**Residue substitutions in an antibody against a FeoA-like domain protein**

The target is the ferrous iron transporter FeoA-like domain-containing protein from Anaerocolumna, of which the sequence shown may be a single domain.

Target sequence, numbered from its first residue: MSLALAGIGETRVIVDFTGKDEIKRHLQDMGFVKGESVKLLSENESGLILLVKGVRVAINKGLASKIMVA

Starting binder, an antibody Fv with a heavy chain (HC) and a light chain (LC), each numbered sequentially from its own first residue: VH: QVQLVQSGGGVVQPRRSLRLSCAASGFTFSEYEMHWVRQAPGKGLEWVAVIRYDESKKYYADSVKGRFTVSRDNSKNTLYLQMNSLRAEDTSVYYCARFQLYIDLDGYYSLRADTWGQGTLVTVSS VL: QPVLTQPPSASGSPGQRVTISCSGSSSNIGRNSVNWYQQLPGTAPKLLIYSNNKRASGVPDRFSGSKSGTSASLAISGLQSEDEAVYYCAALEGEGGAYVVFGGGTKLTVL

Predicted starting complex, target first:
Amino acid sequence: MSLALAGIGETRVIVDFTGKDEIKRHLQDMGFVKGESVKLLSENESGLILLVKGVRVAINKGLASKIMVA
Amino acid sequence: QVQLVQSGGGVVQPRRSLRLSCAASGFTFSEYEMHWVRQAPGKGLEWVAVIRYDESKKYYADSVKGRFTVSRDNSKNTLYLQMNSLRAEDTSVYYCARFQLYIDLDGYYSLRADTWGQGTLVTVSS
Amino acid sequence: QPVLTQPPSASGSPGQRVTISCSGSSSNIGRNSVNWYQQLPGTAPKLLIYSNNKRASGVPDRFSGSKSGTSASLAISGLQSEDEAVYYCAALEGEGGAYVVFGGGTKLTVL
Repeated sequence: MSLALAGIGETRVIVDFTGKDEIKRHLQDMGFVKGESVKLLSENESGLILLVKGVRVAINKGLASKIMVA
Repeated sequence: QVQLVQSGGGVVQPRRSLRLSCAASGFTFSEYEMHWVRQAPGKGLEWVAVIRYDESKKYYADSVKGRFTVSRDNSKNTLYLQMNSLRAEDTSVYYCARFQLYIDLDGYYSLRADTWGQGTLVTVSS
Repeated sequence: QPVLTQPPSASGSPGQRVTISCSGSSSNIGRNSVNWYQQLPGTAPKLLIYSNNKRASGVPDRFSGSKSGTSASLAISGLQSEDEAVYYCAALEGEGGAYVVFGGGTKLTVL
């Protein structure tokens, strides 16, 4: 399912990215790769707030919709 | 309300030690990486150190490596900077800051210091 | 020495436009977004611009930012006396966001 649809407090695992290859490469450079765990902490007007590898990351909601999780 | 309240500064002789504290409130401290940034009188900002949420990763500026230790106590929502072997050039206002990593629509990263402590003056003077 | 290069000072009269440059390298500005901080006299820095060109909450639209290659610019239009401050650019250094590098700061004087 899309990361943008995950519930607050849920931990999911990245399984795919359906966006442009250049953007996928930028995400991979920060460790947003298949198999990585992501916890959804909150949501606001700026996007989704995630915990990944112990780092709090704010991500654009449109970009989050292209990150597939299980 | 998100706050960082600092303490522990003062005047100290060279080669002595000092510990700075930064108490956090209004957010889930255990989920943030925390940074120290300093500013010498009349000078610019200098990044000093970062600690991940669980102390798994710590990084230091070359100017303080081996002398300063960043730490945190997540049960007390407190960030620390242990400063050993202090030198005159360590004289600065020290800020703790909450940084947050952002990823925009085109996948570019920015690391934002959205909350700063009030600053703590450390003067190293003989 | 600061990793990012800024002019040490800038000035303008009320109502004018001023720009502040920030020069970096491929390992910082070239691959990562630029933030700008405003530091009013006697206060902690405050986030002004993030993600190269987006204004932080409460920042008037007369502040704008841009990035091209390994350089960035902060523009302030309609200059006001309360804009007198030191402005810092900052960016992640390297891959993985290990640490932040700052510019040396630009002291803006409103004449």

The structures and effects described here are computed by a prediction model, not measured, and real binding may differ.

The first variant has arginine in place of HC Tyr32, in CDR-H1. In the starting design this tyrosine hydrogen-bonds to target Arg56 and lies against its side chain. If arginine is engineered into this binder at that position, the target is predicted to find it a much looser partner, so the starting design remains the running best. The model no longer settles on a well-defined placement of the binder, and no new contact can be described with confidence. A likely reason is charge: the substitution sets one positive side chain against another.

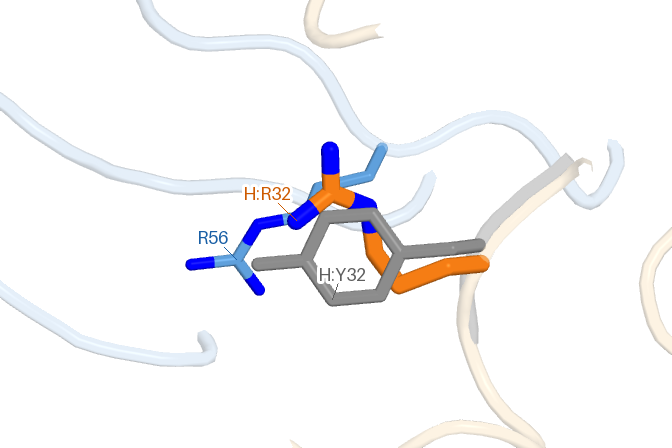
Arginine in place of HC Tyr32, laid onto the earlier design's pose, with the old side chain in gray, the new one in orange and target Arg56 in blue. In every panel, a dashed line is a polar contact in that particular model; the discussion ignores those that don't recur across predictions.

The next variant places phenylalanine in place of HC Tyr109, in CDR-H3. The tyrosine side chain hydrogen-bonds to the backbone of target His26 and Leu27, and its ring rests on His26 and Met30. Engineered into the running best, the phenylalanine substitution is predicted to tighten binding to the target, and it is carried forward. Without the hydroxyl those hydrogen bonds are gone, but the new ring contacts target Leu27, Met30 and Phe32. The gain probably reflects a nonpolar ring suiting nonpolar neighbors. LC Glu95 also no longer sits near target Asp29, which removes a pairing of two negative charges.

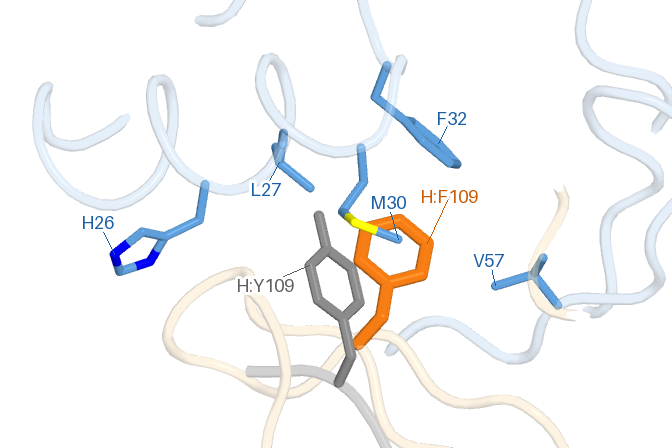
Phenylalanine in place of HC Tyr109, with target His26, Leu27, Met30, Phe32 and Val57.

The third variant has glutamate in place of HC Gln100, also in CDR-H3. In the running best the glutamine hydrogen-bonds to target Arg56 and touches Ala58. With glutamate, binding is predicted to come out stronger than for the running best, and the substitution is kept. Glu100 forms a salt bridge with Arg56 and retains the contact with Ala58. The two side chains are similar in size, so the likely benefit is the negative charge facing a positive one.

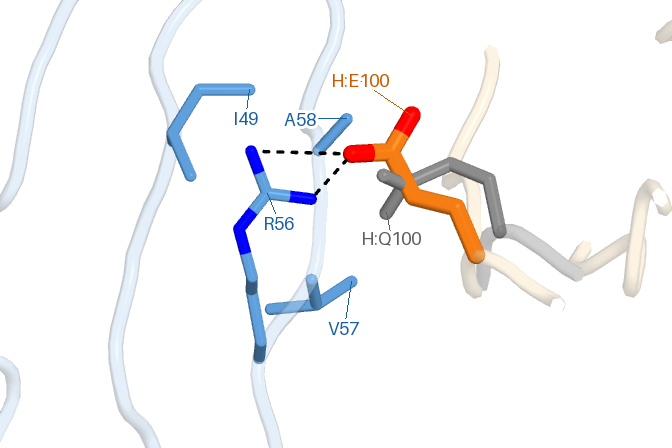
Glutamate in place of HC Gln100, with target Ile49, Arg56, Val57 and Ala58.

Attention returns to HC Tyr32, which still hydrogen-bonds to target Arg56 and lies against it, now with aspartate in its place. Consider this substitution, which is predicted to worsen binding; the running best stands. Asp32 does form a salt bridge with Arg56, but the contact made by the tyrosine ring is lost. The inference is that opposite charge alone does not make up for a large aromatic surface here, particularly as Glu100 already supplies a negative partner for the same arginine.

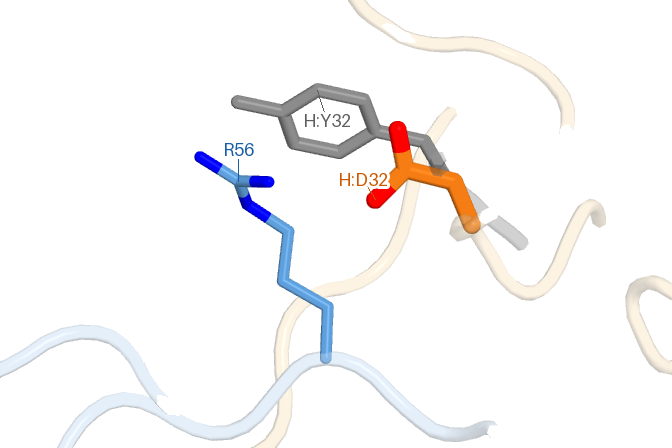
Aspartate in place of HC Tyr32, with target Arg56.

Another variant has asparagine in place of HC Tyr102, in CDR-H3, whose ring covers target Ser46 and Ala58. Binding of the binder after this substitution is predicted to be far worse than that of the running best, and the tyrosine stays. The model finds no dependable placement for the altered binder, so individual contacts cannot be compared. Asparagine is much smaller than tyrosine and has no ring, which probably leaves this part of the target poorly covered.

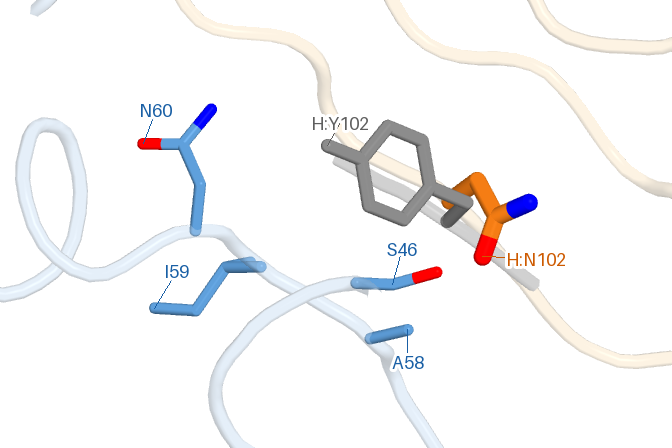
Asparagine in place of HC Tyr102, with target Ser46, Ala58, Ile59 and Asn60.

The next variant combines two substitutions: phenylalanine in place of HC Tyr53, in CDR-H2, and tyrosine in place of LC Asn32, in CDR-L1. The heavy-chain tyrosine rests on target Gly54, while the light-chain asparagine has no steady contact with the target. Together, the two substitutions appear, by prediction, to improve binding to the target, and both are carried forward. HC Phe53 keeps the contact with Gly54, and LC Tyr32 makes a slight one with target Met30. Elsewhere, HC Glu31 gains a salt bridge with Arg56, HC Asp104 a hydrogen bond to Asn60, and HC Leu105 moves its contact from Asn60 to Leu63. This variant alone cannot show which substitution matters.

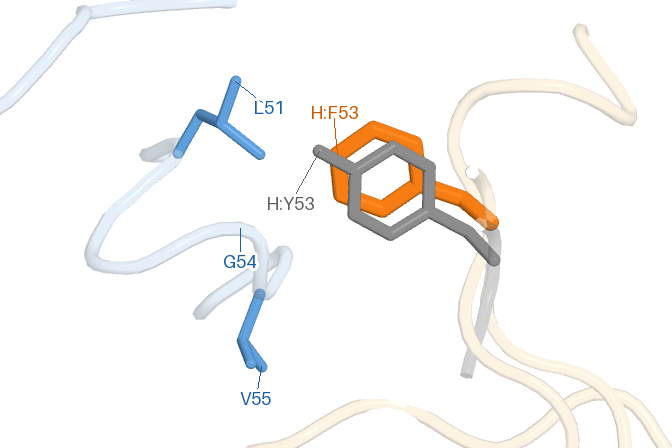
Phenylalanine in place of HC Tyr53, with target Leu51, Gly54 and Val55.

The following variant restores tyrosine in place of HC Phe53, which touches target Gly54, while keeping LC Tyr32. If tyrosine is engineered back into this binder, the target is predicted to find it an essentially unchanged partner, and the running best keeps its phenylalanine. Tyr53 touches Leu51, Gly54 and Val55, and its side chain hydrogen-bonds to the backbone of Gly54, yet these extra contacts bring no predicted gain. Since reversing the heavy-chain substitution costs nothing noticeable, the previous improvement more likely came with LC Tyr32.

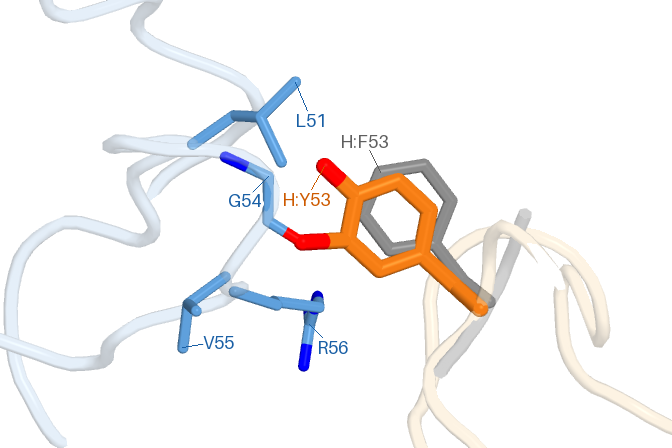
Tyrosine in place of HC Phe53, with target Leu51, Gly54, Val55 and Arg56.

Glutamine in place of HC Tyr32 gives a third view of this CDR-H1 position, where the tyrosine hydrogen-bonds to target Arg56 and lies against it. Engineered into the running best, the glutamine substitution is predicted to loosen binding to the target, and it is not adopted. Gln32 makes only marginal contact with Arg56, and the salt bridge from neighboring HC Glu31 to the same arginine disappears. Arginine, aspartate and glutamine differ in charge, but all lack the aromatic ring, which is probably what the position needs.

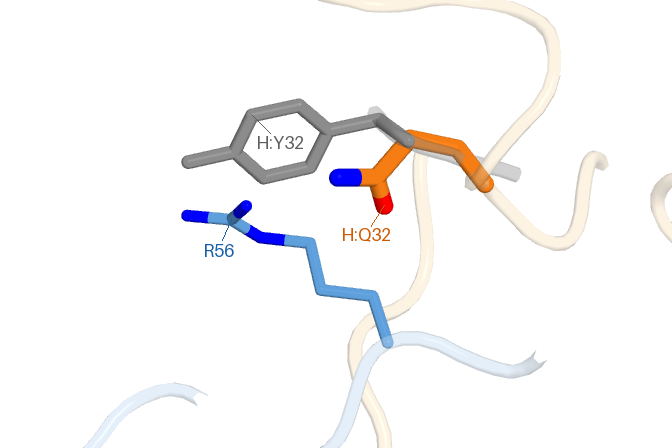
Glutamine in place of HC Tyr32, with target Arg56.

HC Tyr102 is tested again, this time with threonine in its place; the tyrosine still covers target Ser46 and Ala58. With threonine, binding is predicted to come out weaker than for the running best, which is retained. Thr102 only grazes Ala58. HC Leu105 gains contact with Asn60, but the salt bridge from HC Glu31 to Arg56 and the hydrogen bond from HC Asp104 to Asn60 are both lost. As with asparagine, the small side chain probably covers too little of the surface.

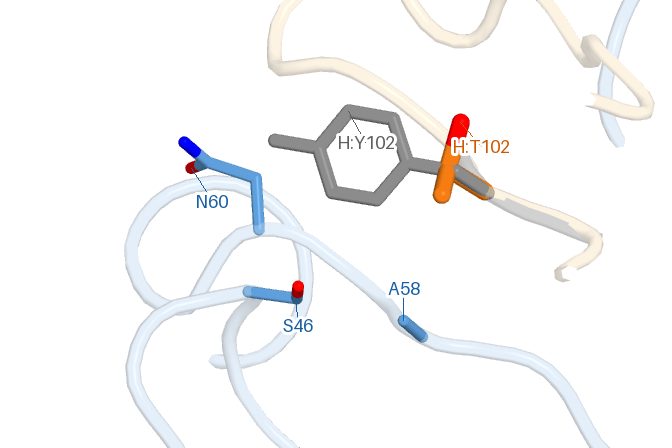
Threonine in place of HC Tyr102, with target Ser46, Ala58 and Asn60.

Two CDR-H3 substitutions come next: valine in place of HC Glu100, which forms the salt bridge with target Arg56, and arginine in place of HC Tyr108, which rests on target His26. Consider the pair, which is predicted to worsen binding; neither is kept. Val100 has only a faint contact with Ala58, whereas Arg108 stays on His26 and adds a salt bridge with target Glu22. Contacts from HC Ile103 to Leu27 and from HC Asp104 to Asn60 are also lost. Loss of the charge pairing at Arg56 is a plausible cause, but the two effects cannot be separated.

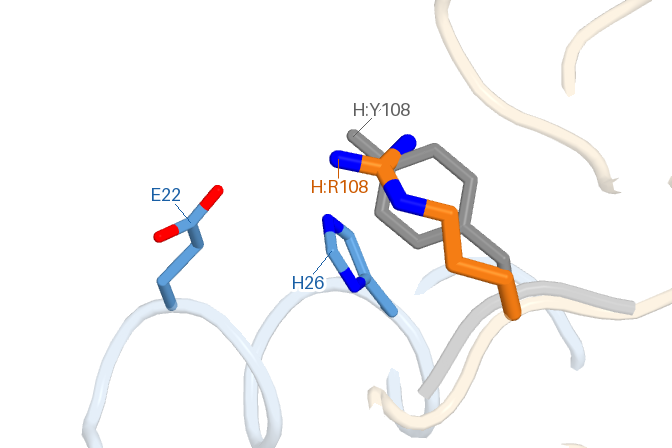
Arginine in place of HC Tyr108, with target Glu22 and His26.

The next variant has valine in place of HC Ile103, in CDR-H3. The isoleucine touches target Leu27, Ile59 and Leu63, and its backbone hydrogen-bonds with the backbone of Ala58 and Asn60. Binding of the binder after this substitution is predicted to be better than that of the running best, and valine is carried forward. Val103 keeps the backbone hydrogen bonds and the contacts with Ile59 and Leu63, but not the one with Leu27. The listed contacts therefore do not explain the gain; they show only that a slightly smaller nonpolar side chain is compatible with this site.

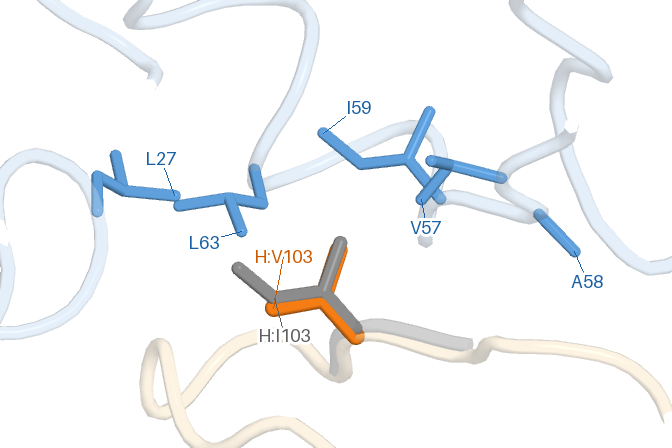
Valine in place of HC Ile103, with target Leu27, Val57, Ala58, Ile59 and Leu63.

A further variant alters CDR-L3 twice: phenylalanine in place of LC Gly97, which makes slight contact with target Met30, and asparagine in place of LC Val100, which has no steady contact. The pair appears, by prediction, to improve binding to the target, and both substitutions are kept. Phe97 now lies firmly against Met30, while Asn100 still touches nothing consistently. On the heavy chain, Tyr102 reaches Asn60, the backbone of Gly107 hydrogen-bonds to His26, and Phe109 exchanges Leu27 for Val57. The nonpolar contact between Phe97 and Met30 is a reasonable explanation, though the contribution of Asn100 is not isolated.

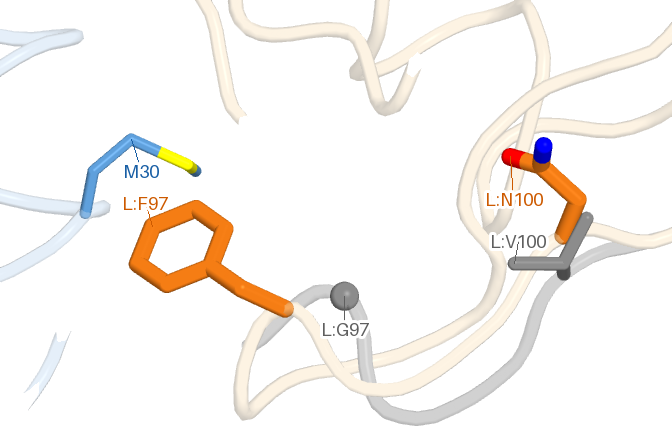
Phenylalanine in place of LC Gly97 and asparagine in place of LC Val100, with the old binder laid onto the new pose and target Met30 shown.

Phenylalanine then takes the place of HC Asp106, a CDR-H3 residue with only slight contact with target Ile23. If phenylalanine is engineered into this binder there, the target is predicted to find it a looser partner, and aspartate remains. Phe106 adds no more than a faint touch on His26. HC Tyr108 gains a hydrogen bond to His26, but the hydrogen bonds from HC Asp104 to Asn60 and from the backbone of HC Gly107 to His26 disappear, as does the contact of HC Leu105 with Leu63. The larger side chain probably disturbs its neighbors.

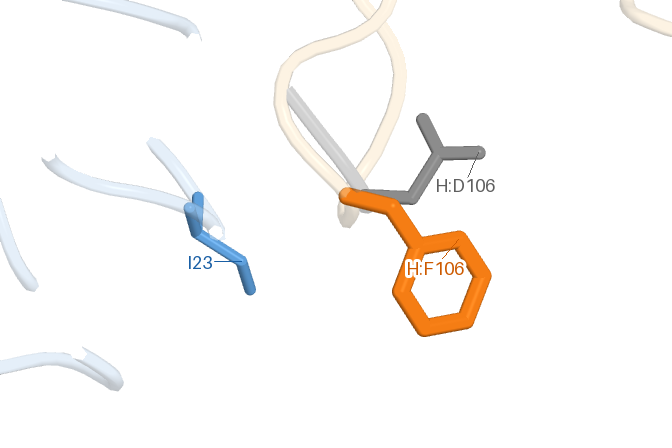
Phenylalanine in place of HC Asp106, with target Ile23.

The adjacent residue, HC Gly107, is replaced next, with alanine in its place. The glycine's backbone hydrogen-bonds to target His26. Engineered into the running best, the alanine substitution is predicted to preserve binding to the target at about the same level, so glycine is retained. Ala107 keeps the hydrogen bond and touches His26 and Leu27, while HC Val103 gains contact with Val57. One added methyl group is evidently tolerated in the model, though its extra contacts yield no clear benefit.

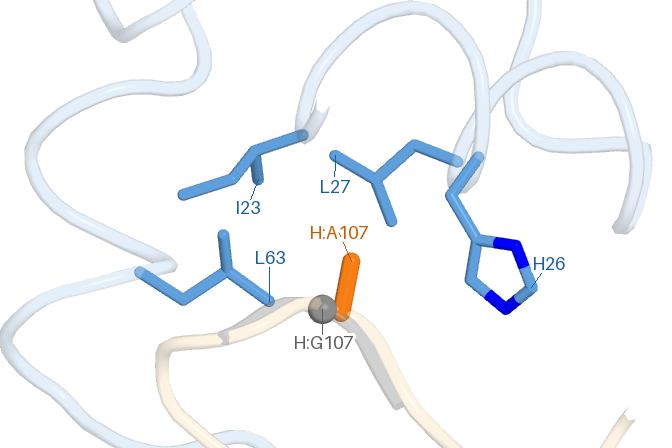
Alanine in place of HC Gly107, with target Ile23, His26, Leu27 and Leu63.

Tyrosine in place of HC Asp106 tests a second aromatic residue where the aspartate only grazes target Ile23. With tyrosine, binding is predicted to come out weaker than for the running best, and the aspartate stays. Tyr106 makes only faint contact with Ile23 and His26. HC Leu105 shifts from Leu63 to Asn60, the hydrogen bond from HC Asp104 to Asn60 is lost, and HC Phe109 leaves Val57. As with phenylalanine, the bulky ring gains little itself and probably unsettles the surrounding loop.

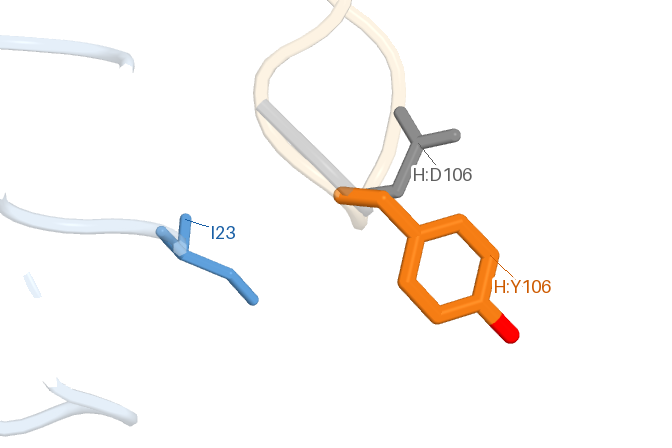
Tyrosine in place of HC Asp106, with target Ile23.

Phenylalanine in place of HC Gly107 probes the limit of size at the position whose backbone hydrogen-bonds to target His26. Consider this substitution, which is predicted to worsen binding greatly; glycine is kept. Phe107 touches Ile23, Leu27 and Leu63, but the hydrogen bond to His26 is gone. Because alanine is tolerated, bulk is the likely problem, and new nonpolar contacts do not compensate for it.

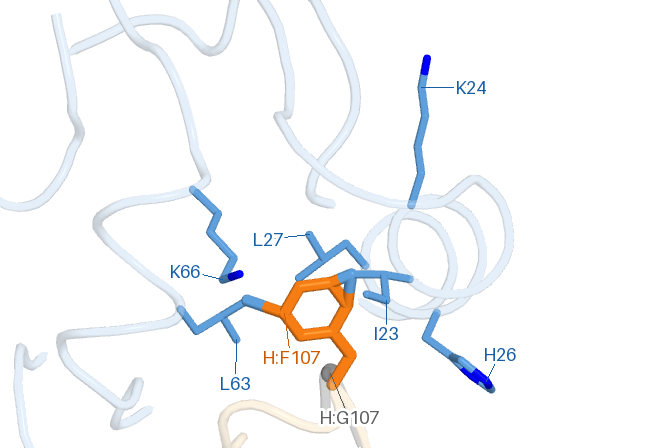
Phenylalanine in place of HC Gly107, with target Ile23, Lys24, His26, Leu27, Leu63 and Lys66.

The last variant pairs histidine in place of HC Phe53, which rests on target Leu51, with lysine in place of HC Leu105, which covers Gly62 and Leu63. Binding of the binder after both substitutions is predicted to be worse than that of the running best, and neither is adopted. His53 makes slight contact with Leu51 and Gly54, and Lys105 turns to Asn60. Hydrogen bonds from the backbone of HC Glu31 to Arg56 and from HC Asp104 to Asn60 are lost. Exchanging a nonpolar leucine for a charged lysine beside Leu63 is a likely contributor, but the two substitutions are not separated.

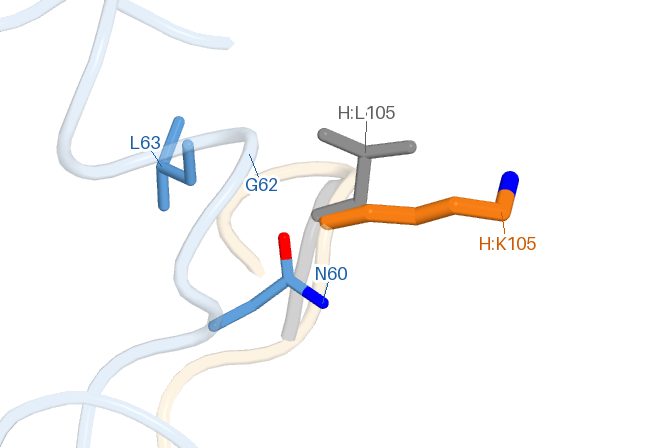
Lysine in place of HC Leu105, with target Asn60, Gly62 and Leu63.

The overall best is thus the variant that introduced LC Phe97 and LC Asn100, which also carries HC Phe53, Glu100, Val103 and Phe109 and LC Tyr32. Its predicted binding is far stronger than that of the starting design.

Final binder sequence: VH: QVQLVQSGGGVVQPRRSLRLSCAASGFTFSEYEMHWVRQAPGKGLEWVAVIRFDESKKYYADSVKGRFTVSRDNSKNTLYLQMNSLRAEDTSVYYCARFELYVDLDGYFSLRADTWGQGTLVTVSS VL: QPVLTQPPSASGSPGQRVTISCSGSSSNIGRYSVNWYQQLPGTAPKLLIYSNNKRASGVPDRFSGSKSGTSASLAISGLQSEDEAVYYCAALEGEGFAYNVFGGGTKLTVL

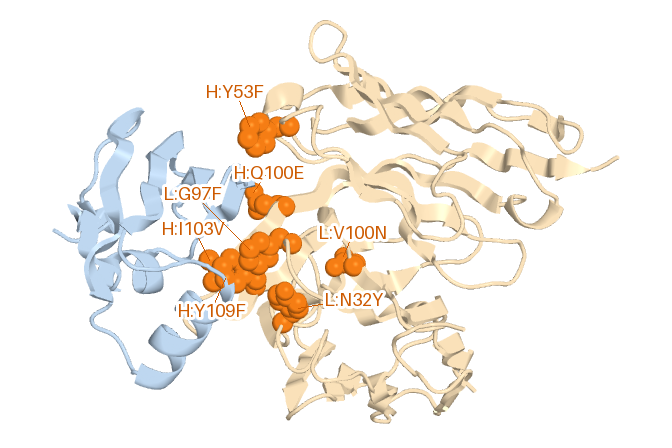
The whole final complex, with the target in pale blue, the binder in pale orange and the side chains that differ from the start as orange spheres.

For this target, the predictions favor a binder whose CDR-H3 carries most of the interface. At Arg56 they favor an aromatic tyrosine at HC 32 together with an acidic glutamate at HC 100; arginine, aspartate and glutamine all do worse at HC 32. A large aromatic side chain is also favored at HC 102, over Ser46, Ala58 and Asn60, where asparagine and threonine fall short. Near Met30, Phe32 and Val57, phenylalanine at HC 109 is preferred to tyrosine. Valine at HC 103 is preferred to isoleucine, for reasons the contacts leave open, while its backbone pairs with that of Ala58 and Asn60.

Aromatic residues at LC 32 and LC 97 probably help by meeting Met30, though the second was tested only alongside another substitution. HC 53 accepts phenylalanine or tyrosine about equally. The predictions advise against bulk at HC 107, where glycine or alanine serves, and against aromatic rings at HC 106. They also suggest keeping HC 105 nonpolar beside Gly62 and Leu63, with the reservation that lysine was tried there only together with histidine at HC 53. More broadly, an added contact is no guarantee of stronger predicted binding if it displaces those already in place.